# Editing a two-helix minibinder against an Agrococcus polyketide cyclase family protein

The surface this binder covers is a largely nonpolar stretch of helix, flanked by the target's N-terminus and by patches of loop and strand, some of them charged. The target is an Agrococcus protein annotated as polyketide cyclase / dehydrase and lipid transport, possibly a single domain of it. Every structure and binding effect described here is a computational prediction, not a measurement.

Target sequence: MRIVRGRVHLAVGGPIDPALAWERYARVDRWTWWSRHLDRVDVDGDELRIRPGLTGRVASGPLVARFRVDAVDEAARTWTWTVRVGLLRLRLEHAVLPATQIGTQREGTLARLVLRGPLPVTMAYAPIAAVALQRLVRR

Starting binder: DDDDERRRRIIERHFEYMVEALEIILEEYERLRDDDDDEDTRYFIPFAVLFLIAFFLLIVRYARR

In silico complex, binder last:
Amino acid sequence: MRIVRGRVHLAVGGPIDPALAWERYARVDRWTWWSRHLDRVDVDGDELRIRPGLTGRVASGPLVARFRVDAVDEAARTWTWTVRVGLLRLRLEHAVLPATQIGTQREGTLARLVLRGPLPVTMAYAPIAAVALQRLVRR
Amino acid sequence: DDDDERRRRIIERHFEYMVEALEIILEEYERLRDDDDDEDTRYFIPFAVLFLIAFFLLIVRYARR
Repeated sequence: MRIVRGRVHLAVGGPIDPALAWERYARVDRWTWWSRHLDRVDVDGDELRIRPGLTGRVASGPLVARFRVDAVDEAARTWTWTVRVGLLRLRLEHAVLPATQIGTQREGTLARLVLRGPLPVTMAYAPIAAVALQRLVRR
Repeated sequence: DDDDERRRRIIERHFEYMVEALEIILEEYERLRDDDDDEDTRYFIPFAVLFLIAFFLLIVRYARR
């Protein structure tokens, strides 16, 4: 976890296929499996695959946050979304990359995340997000 | 009853999650002690710990009501 230009950067590697990791991001019905701090995820409408303009809510205990998916690039396996709890707003920028080289790592996935928002909020959320990313790329 | 069991599962899941997050924080703290380049990140480590503990206590209070 690093702070670069006032933004929190995370990168977590794991053994699964990047296409599978991407499906875990892209299908909202899978979010509670890898992001176990979420008790419930509700989307507005019938579509459970992320797309620009998708909105909904996520809940963790007493906290209910509304979200909006801002951008999705299926080919690049990147997506961006905004999450709000009251006046607090957090923007998350995700990428799924193949972990093809760089050192002695086996083939697999590198999940990258940039957290944009007030630094106290992004720093408090970063370890929570890191645990979720470990599960995202795990078998 | 079913509501009590559901609330216990929520508490247990969040406790396990908090433990895993604290382990990540401890690993980052050890890394940052050896790396002088990231002083700003070190200032937030105690805050992140306190936040996790406070949030877990809030989960417990929420689930008991």

The binder has 65 residues, forming two helices joined by a loop. Each step edits the parent sequence, meaning the best design so far, and is compared with it. Residues belong to the binder unless marked as the target's.

## Step 1: D38E/A48L

Loop residue D38 has no steady contact, and A48 on helix 2 only grazes target M123. What does D38E/A48L do?

The modelled interaction gets stronger, and this becomes the parent sequence. L48 packs against target M123 while E38 stays free, so leucine filling a nonpolar gap is the likelier cause.

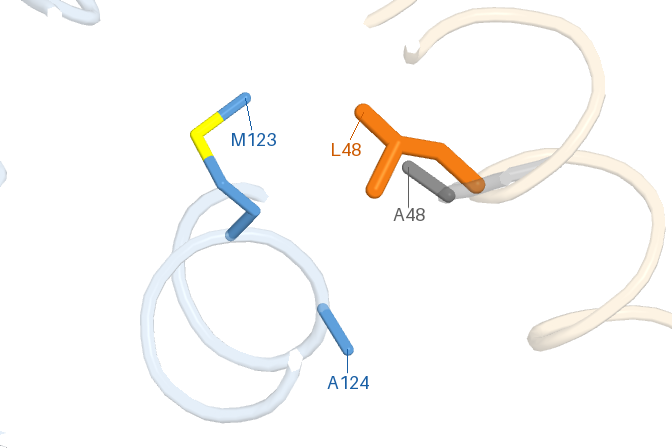
A48L beside target M123 and A124, with the old side chain gray, the new one orange and target residues blue. These views use one predicted model apiece and draw its polar contacts as dashes; the text counts only contacts that most of the models share.

## Step 2: D36M/Y43R/F47Y

D36 and Y43 have no lasting contacts, while F47 rests on target A124. How does D36M/Y43R/F47Y fare?

It scores below the parent sequence and is dropped. None of the new residues holds a steady contact, and F55 loses target S60. Reduced packing may explain this, but no single edit can be blamed.

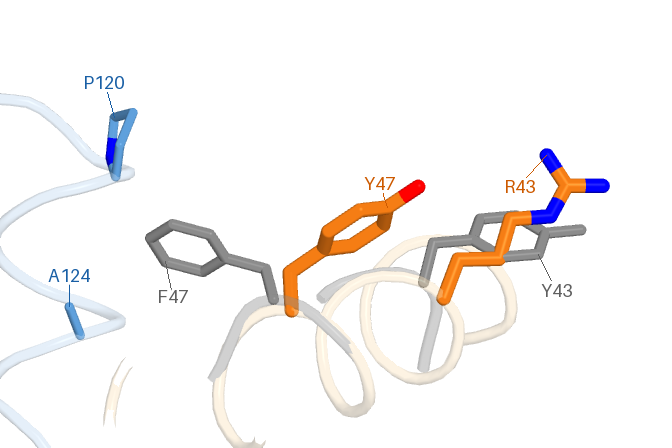
F47Y and Y43R, with target P120 and A124.

## Step 3: R13Y/Y17D/E28R

On helix 1, R13 forms a salt bridge with target D39 and hydrogen-bonds to the backbone of target R36. Y17 packs against target R36, H37, I128 and V131, with hydrogen bonds there too, and E28 brushes target M1. What follows from R13Y/Y17D/E28R?

The variant comes out far behind in the prediction, with no reliable placement on the target. Plausibly, aspartate at 17 puts charge where a ring covered nonpolar surface, just as the salt bridge disappears.

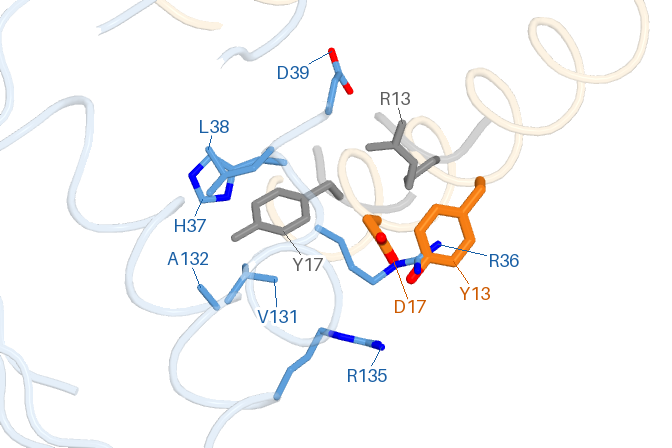
Y17D and R13Y overlaid on the earlier pose, near target R36, H37, D39 and V131.

## Step 4: E28S/F55E/I59W

E28 lightly touches target M1, F55 packs against target S60 and L63, and I59 skims target S60, G61 and P62. Does E28S/F55E/I59W help?

It scores far below the parent sequence, and its position is uncertain. Glutamate probably makes a poor partner for target L63, though the bulky tryptophan could also interfere.

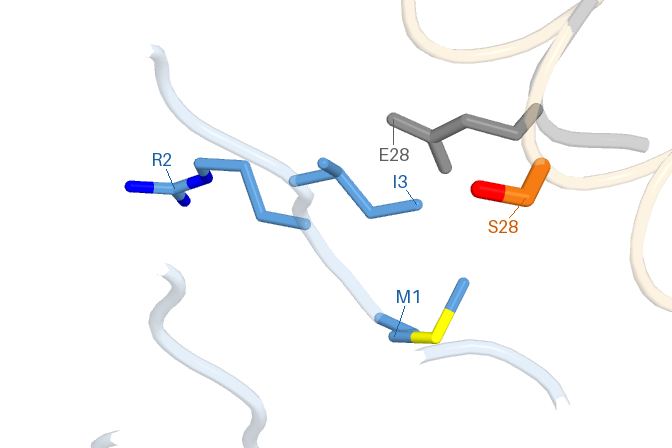
E28S overlaid on the earlier pose, beside target M1, R2 and I3.

## Step 5: E28V/F55H

What if E28V/F55H changes the same light contact with target M1 and the ring lying against target S60 and L63?

The modelled interaction gets much weaker, and the binder sits differently. H55 now hydrogen-bonds to the backbone of target A124 and packs against target P127 and I128, while V28 grazes target I3 and L119. The nonpolar F55 may help hold the original arrangement.

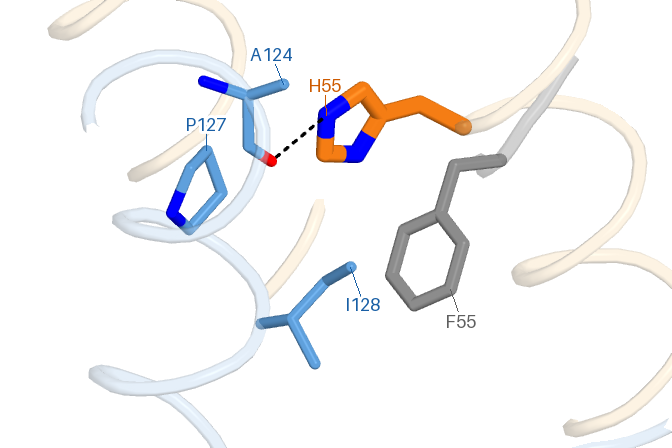
F55H near target A124, P127 and I128, with the old binder overlaid on the new pose.

## Step 6: I24V/L58S

I24 packs against target A130 and V131, and L58 against target P62. What comes of shrinking both with I24V/L58S?

The variant falls far behind in the prediction. V24 still packs, now on target P127 and A130, but S58 hardly reaches target P62. H14 also loses target H37, and F55 loses target S60. A small polar residue at 58 may loosen this end of the interface.

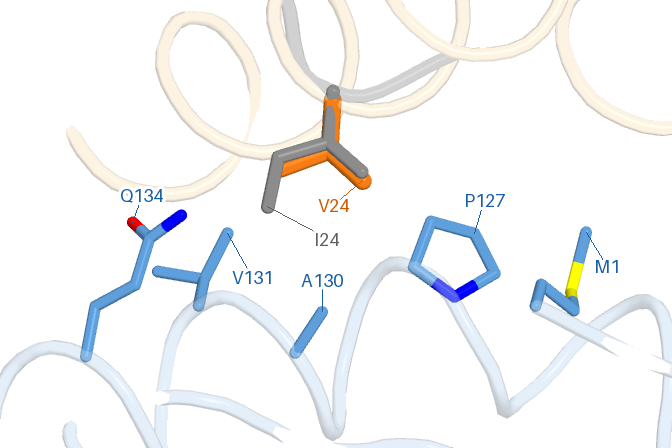
I24V with target P127, A130 and V131.

## Step 7: R13D/Y17L/I24Y

R13 pairs with target D39 but also lies near the like charge of target R36. Y17 spans target H37, I128 and V131, and I24 covers target A130 and V131. Where does R13D/Y17L/I24Y land?

It scores about level with the parent sequence, which stays. D13 forms a salt bridge with target R36, L17 keeps much of the packing without the hydrogen bonds, and Y24 hydrogen-bonds to the backbone of target M1. Gains and losses seem to cancel.

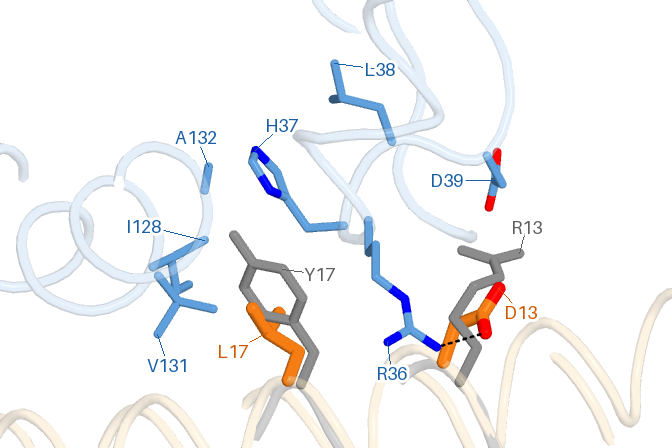
Y17L and R13D among target R36, H37, D39, I128 and V131.

## Step 8: I10V/E28R

I10 only just reaches target D39, and E28 is similarly marginal at target M1. Does I10V/E28R matter?

The modelled interaction becomes much weaker. R28 packs against target M1 and hydrogen-bonds to its backbone, V10 remains marginal, and F47 loses target A124. These contacts do not explain so large a fall.

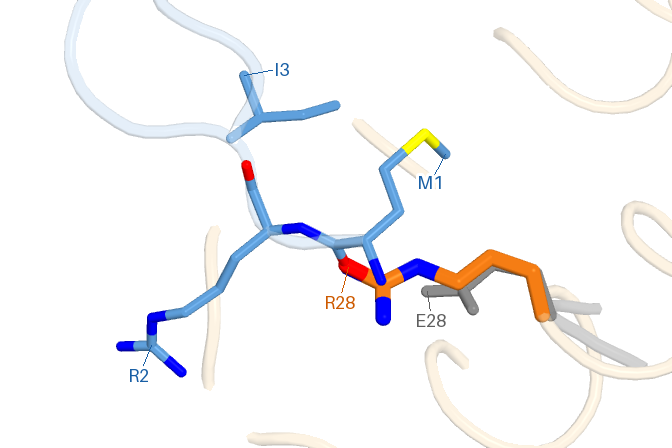
E28R beside target M1, R2 and I3.

## Step 9: T41L/F47Y/I59V

On helix 2, T41 grazes target I3 and M123, F47 rests on target A124, and I59 skims target S60, G61 and P62. What about T41L/F47Y/I59V?

It comes out ahead in the prediction and becomes the parent sequence. L41 packs against target I3 and M123, and Y47 keeps target A124 while hydrogen-bonding to the backbone of target P120. V59 remains peripheral, and L58 loses its packing on target P62. Both L41 and Y47 may contribute, although F47Y made no such bond in step 2, so its value seems to depend on context.

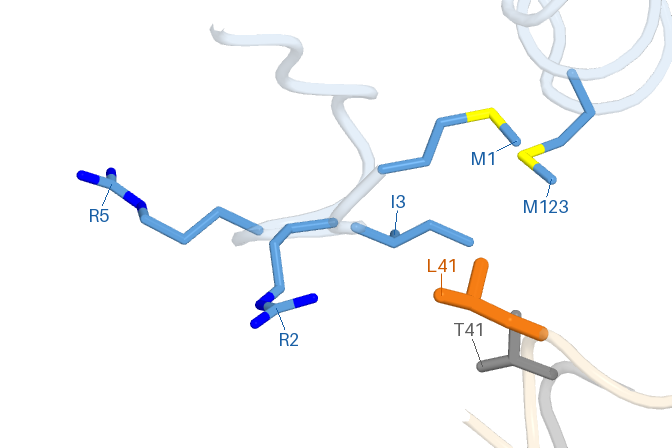
T41L with target I3 and M123.

## Step 10: I10F/Y17L/I25R

I10 is at the fringe of target D39, Y17 bridges target H37 and the target helix, and I25 packs against target P127. How does I10F/Y17L/I25R compare?

It scores far below the parent sequence, without a dependable pose. Since Y17L was tolerated in step 7, with different partners, suspicion falls on the charge beside target P127 or the ring at 10.

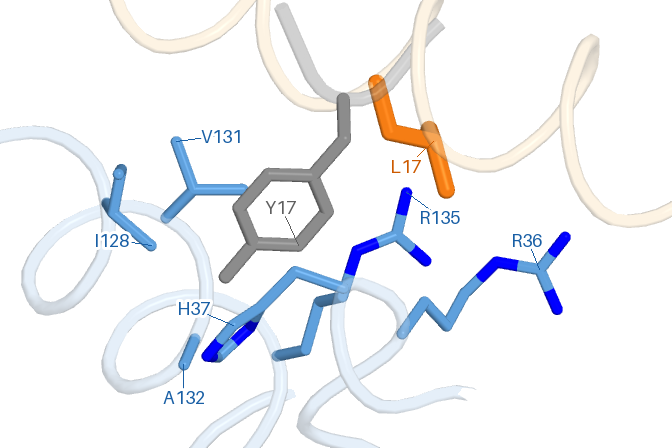
Y17L overlaid on the earlier pose, near target H37, I128 and V131.

## Step 11: I10M/E12R/I24V

I10 brushes target D39, E12 has no steady contact, and I24 lies on target A130 and V131. What does I10M/E12R/I24V bring?

The modelled interaction gets stronger, and all three edits are carried forward. M10 packs against target G61, R12 stays free, and V24 settles on target P127 and A130. Methionine's flexible reach may be the gain. V24 made the same contacts in step 6, which points toward L58S as the trouble there.

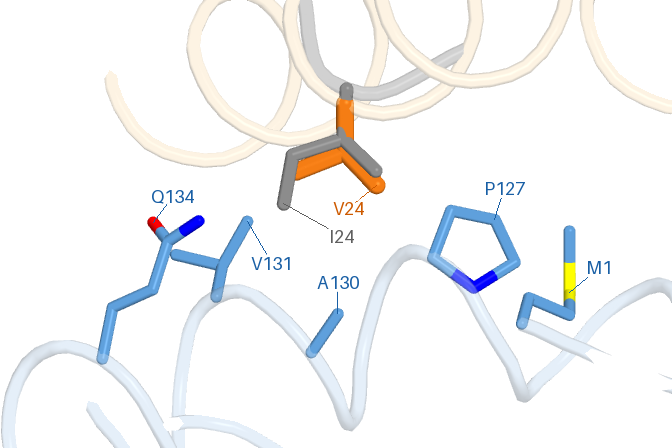
I24V beside target P127, A130 and V131.

## Step 12: A21Q/L32H/L48S

A21 sits against target P127, L32 has no steady contact, and L48 packs against target M123. What happens with A21Q/L32H/L48S?

The design comes out far behind in the prediction and cannot be placed with confidence. Glutamine may crowd the proline, while serine is probably too short and polar to replace leucine.

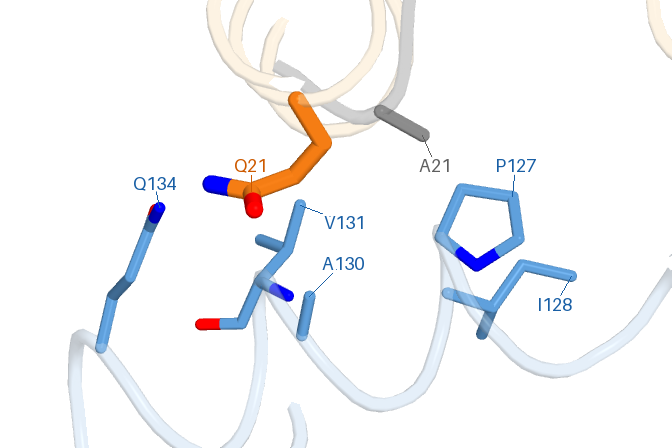
A21Q overlaid on the earlier pose, near target P127, I128 and V131.

## Step 13: Y17E/A21Q/L32H

Y17E/A21Q/L32H replaces the ring on target H37, I128 and V131, the alanine on target P127, and a leucine without steady contacts. Does keeping L48 make a difference?

This variant also scores far below the parent sequence, with no trustworthy pose. Two neighbouring nonpolar contacts turn polar together, which probably suits the target helix poorly.

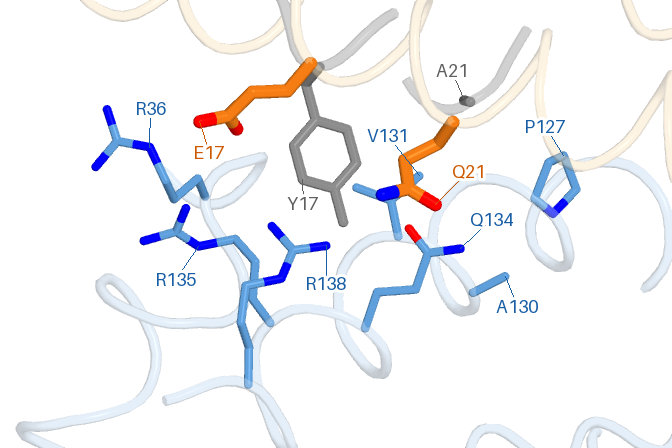
Y17E and A21Q overlaid on the earlier pose, near target R36, P127 and V131.

## Step 14: Y17E/D36M/L58A

Y17 packs and hydrogen-bonds around target H37 and I128, D36 is free, and L58 now only grazes target P62. What is the effect of Y17E/D36M/L58A?

The modelled interaction gets far weaker, and the placement is unresolved. As in steps 3 and 13, an acid occupies position 17. That pattern suggests the site needs nonpolar bulk, though the edit is never made alone.

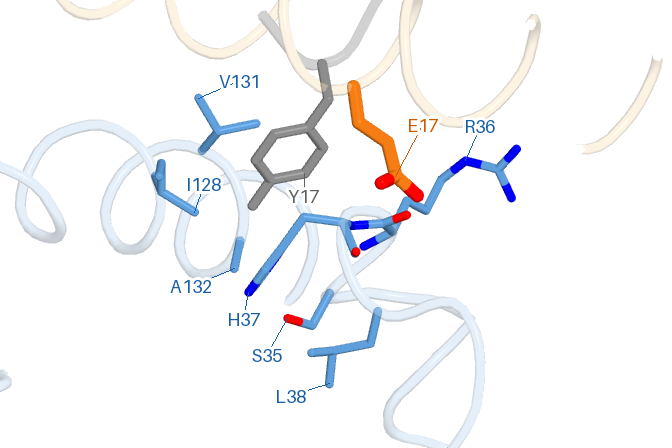
Y17E overlaid on the earlier pose, among target R36, H37, I128 and V131.

## Step 15: A21Q/P46T

A21 touches target P127, while P46 on helix 2 has no lasting contact. How does A21Q/P46T turn out?

It lands far behind in the prediction, lacking a credible pose. With only one direct contact edited, crowding at 21 looks likely, although replacing proline could also reshape helix 2.

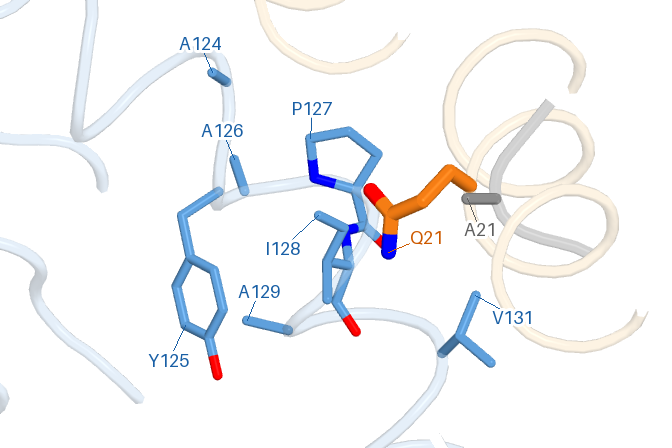
A21Q overlaid on the earlier pose, beside target A124, P127 and I128.

## Step 16: R13A/R31K/F44E

R13 engages target R36 and D39, R31 hydrogen-bonds to the backbone of target M1, and F44 packs against target L119 and M123. What does R13A/R31K/F44E do?

It scores far below the parent sequence, and no firm pose emerges. Alanine cannot form a salt bridge, and glutamate brings charge to an oily patch, so either could be responsible.

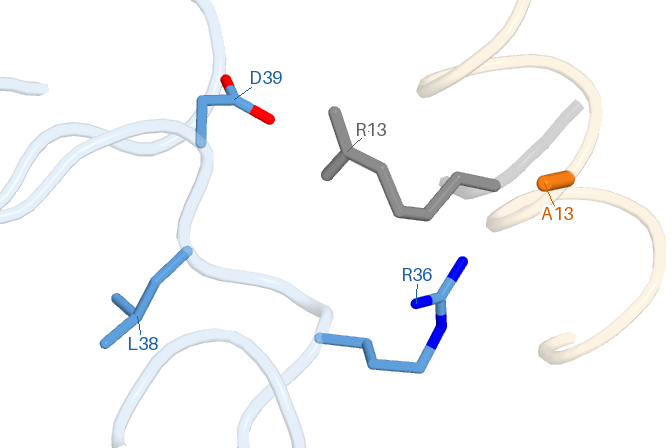
R13A overlaid on the earlier pose, with target R36, L38 and D39.

## Step 17: E28V/R31E/E38P

In the current parent sequence, E28 and R31 hydrogen-bond to the backbone of target M1, and E38 forms a salt bridge with target R2. What follows from E28V/R31E/E38P?

The modelled interaction is essentially unchanged, and the parent sequence stays. V28 packs against target M1, E31 and P38 have no steady contacts, and L41 gains packing on target M123. The lost polar bonds may be worth little, or may be offset by that packing and by removing R31's positive charge near target R2. Tolerance of V28 here also points toward F55H in step 5.

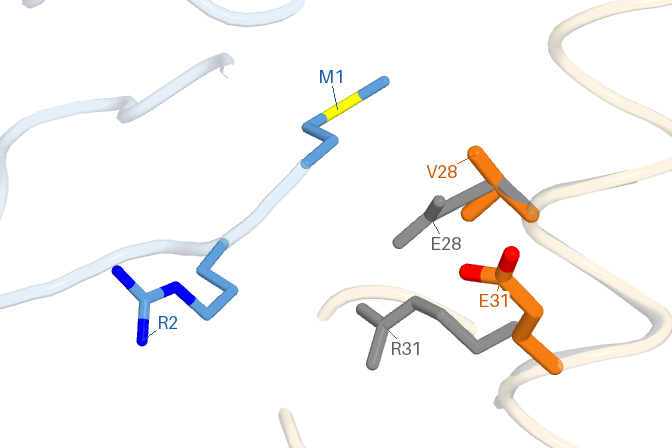
E28V and R31E beside target M1 and R2.

## Step 18: A21M/E38Y/L48H

A21 lies against target P127, E38 pairs with target R2, and L48 covers target M123. How does A21M/E38Y/L48H fare?

It comes out far behind in the prediction, with its position undetermined. The salt bridge seemed dispensable in step 17, so extra bulk at 21 or polarity at 48 is the likelier cause.

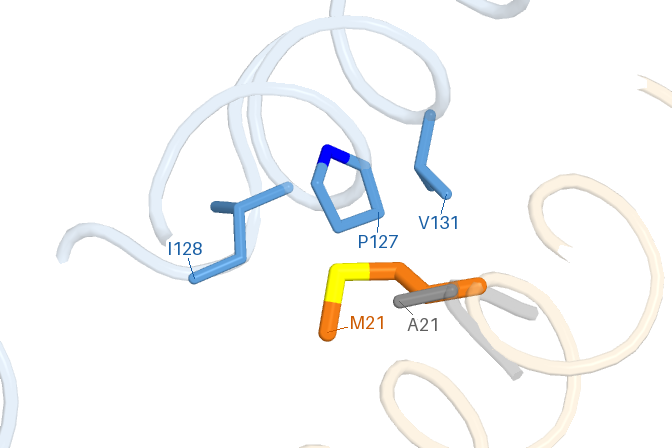
A21M overlaid on the earlier pose, near target P127, I128 and V131.

## What this target wants

The best design comes from step 11 and carries I10M/E12R/I24V/D38E/T41L/F47Y/A48L/I59V. It scores far above the starting binder, with a confidently predicted interface.

Final binder: DDDDERRRRMIRRHFEYMVEALEVILEEYERLRDDDDEEDLRYFIPYLVLFLIAFFLLVVRYARR

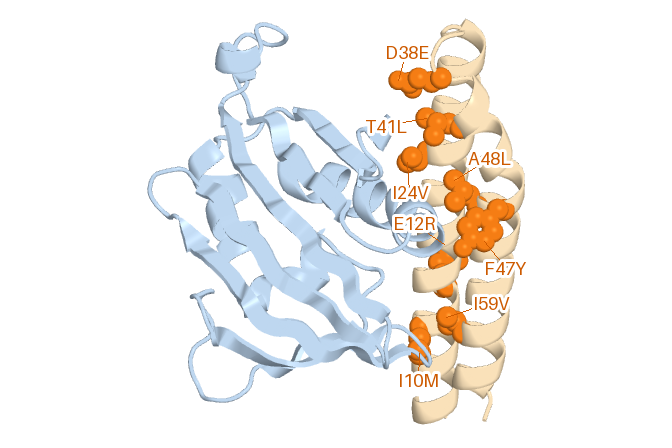
The final complex, with the target pale blue, the binder pale orange and side chains that differ from the start as orange spheres.

Because edits always came in groups, each preference is an inference. The predictions favor nonpolar cover along the target helix. On binder helix 1, that means tyrosine at 17 (leucine is tolerated in one combination), a small alanine at 21, and V24 and I25 against target P127. On helix 2, it means L41, F44 and L48 over target I3, L119 and M123, with Y47, F51 and L52 continuing the strip.

Around this core, the predictions favor F55 against target S60 and L63, M10 reaching target G61, and a charge at 13 paired with target D39 or R36. The polar bonds from 28, 31 and 38 to the target's N-terminus appear replaceable.

The changes to avoid are those that recur or stand out in designs predicted to be much weaker: acids at 17 or 44, larger residues at 21, arginine at 25 or 28, polar residues at 48 or 55, and small residues at 58.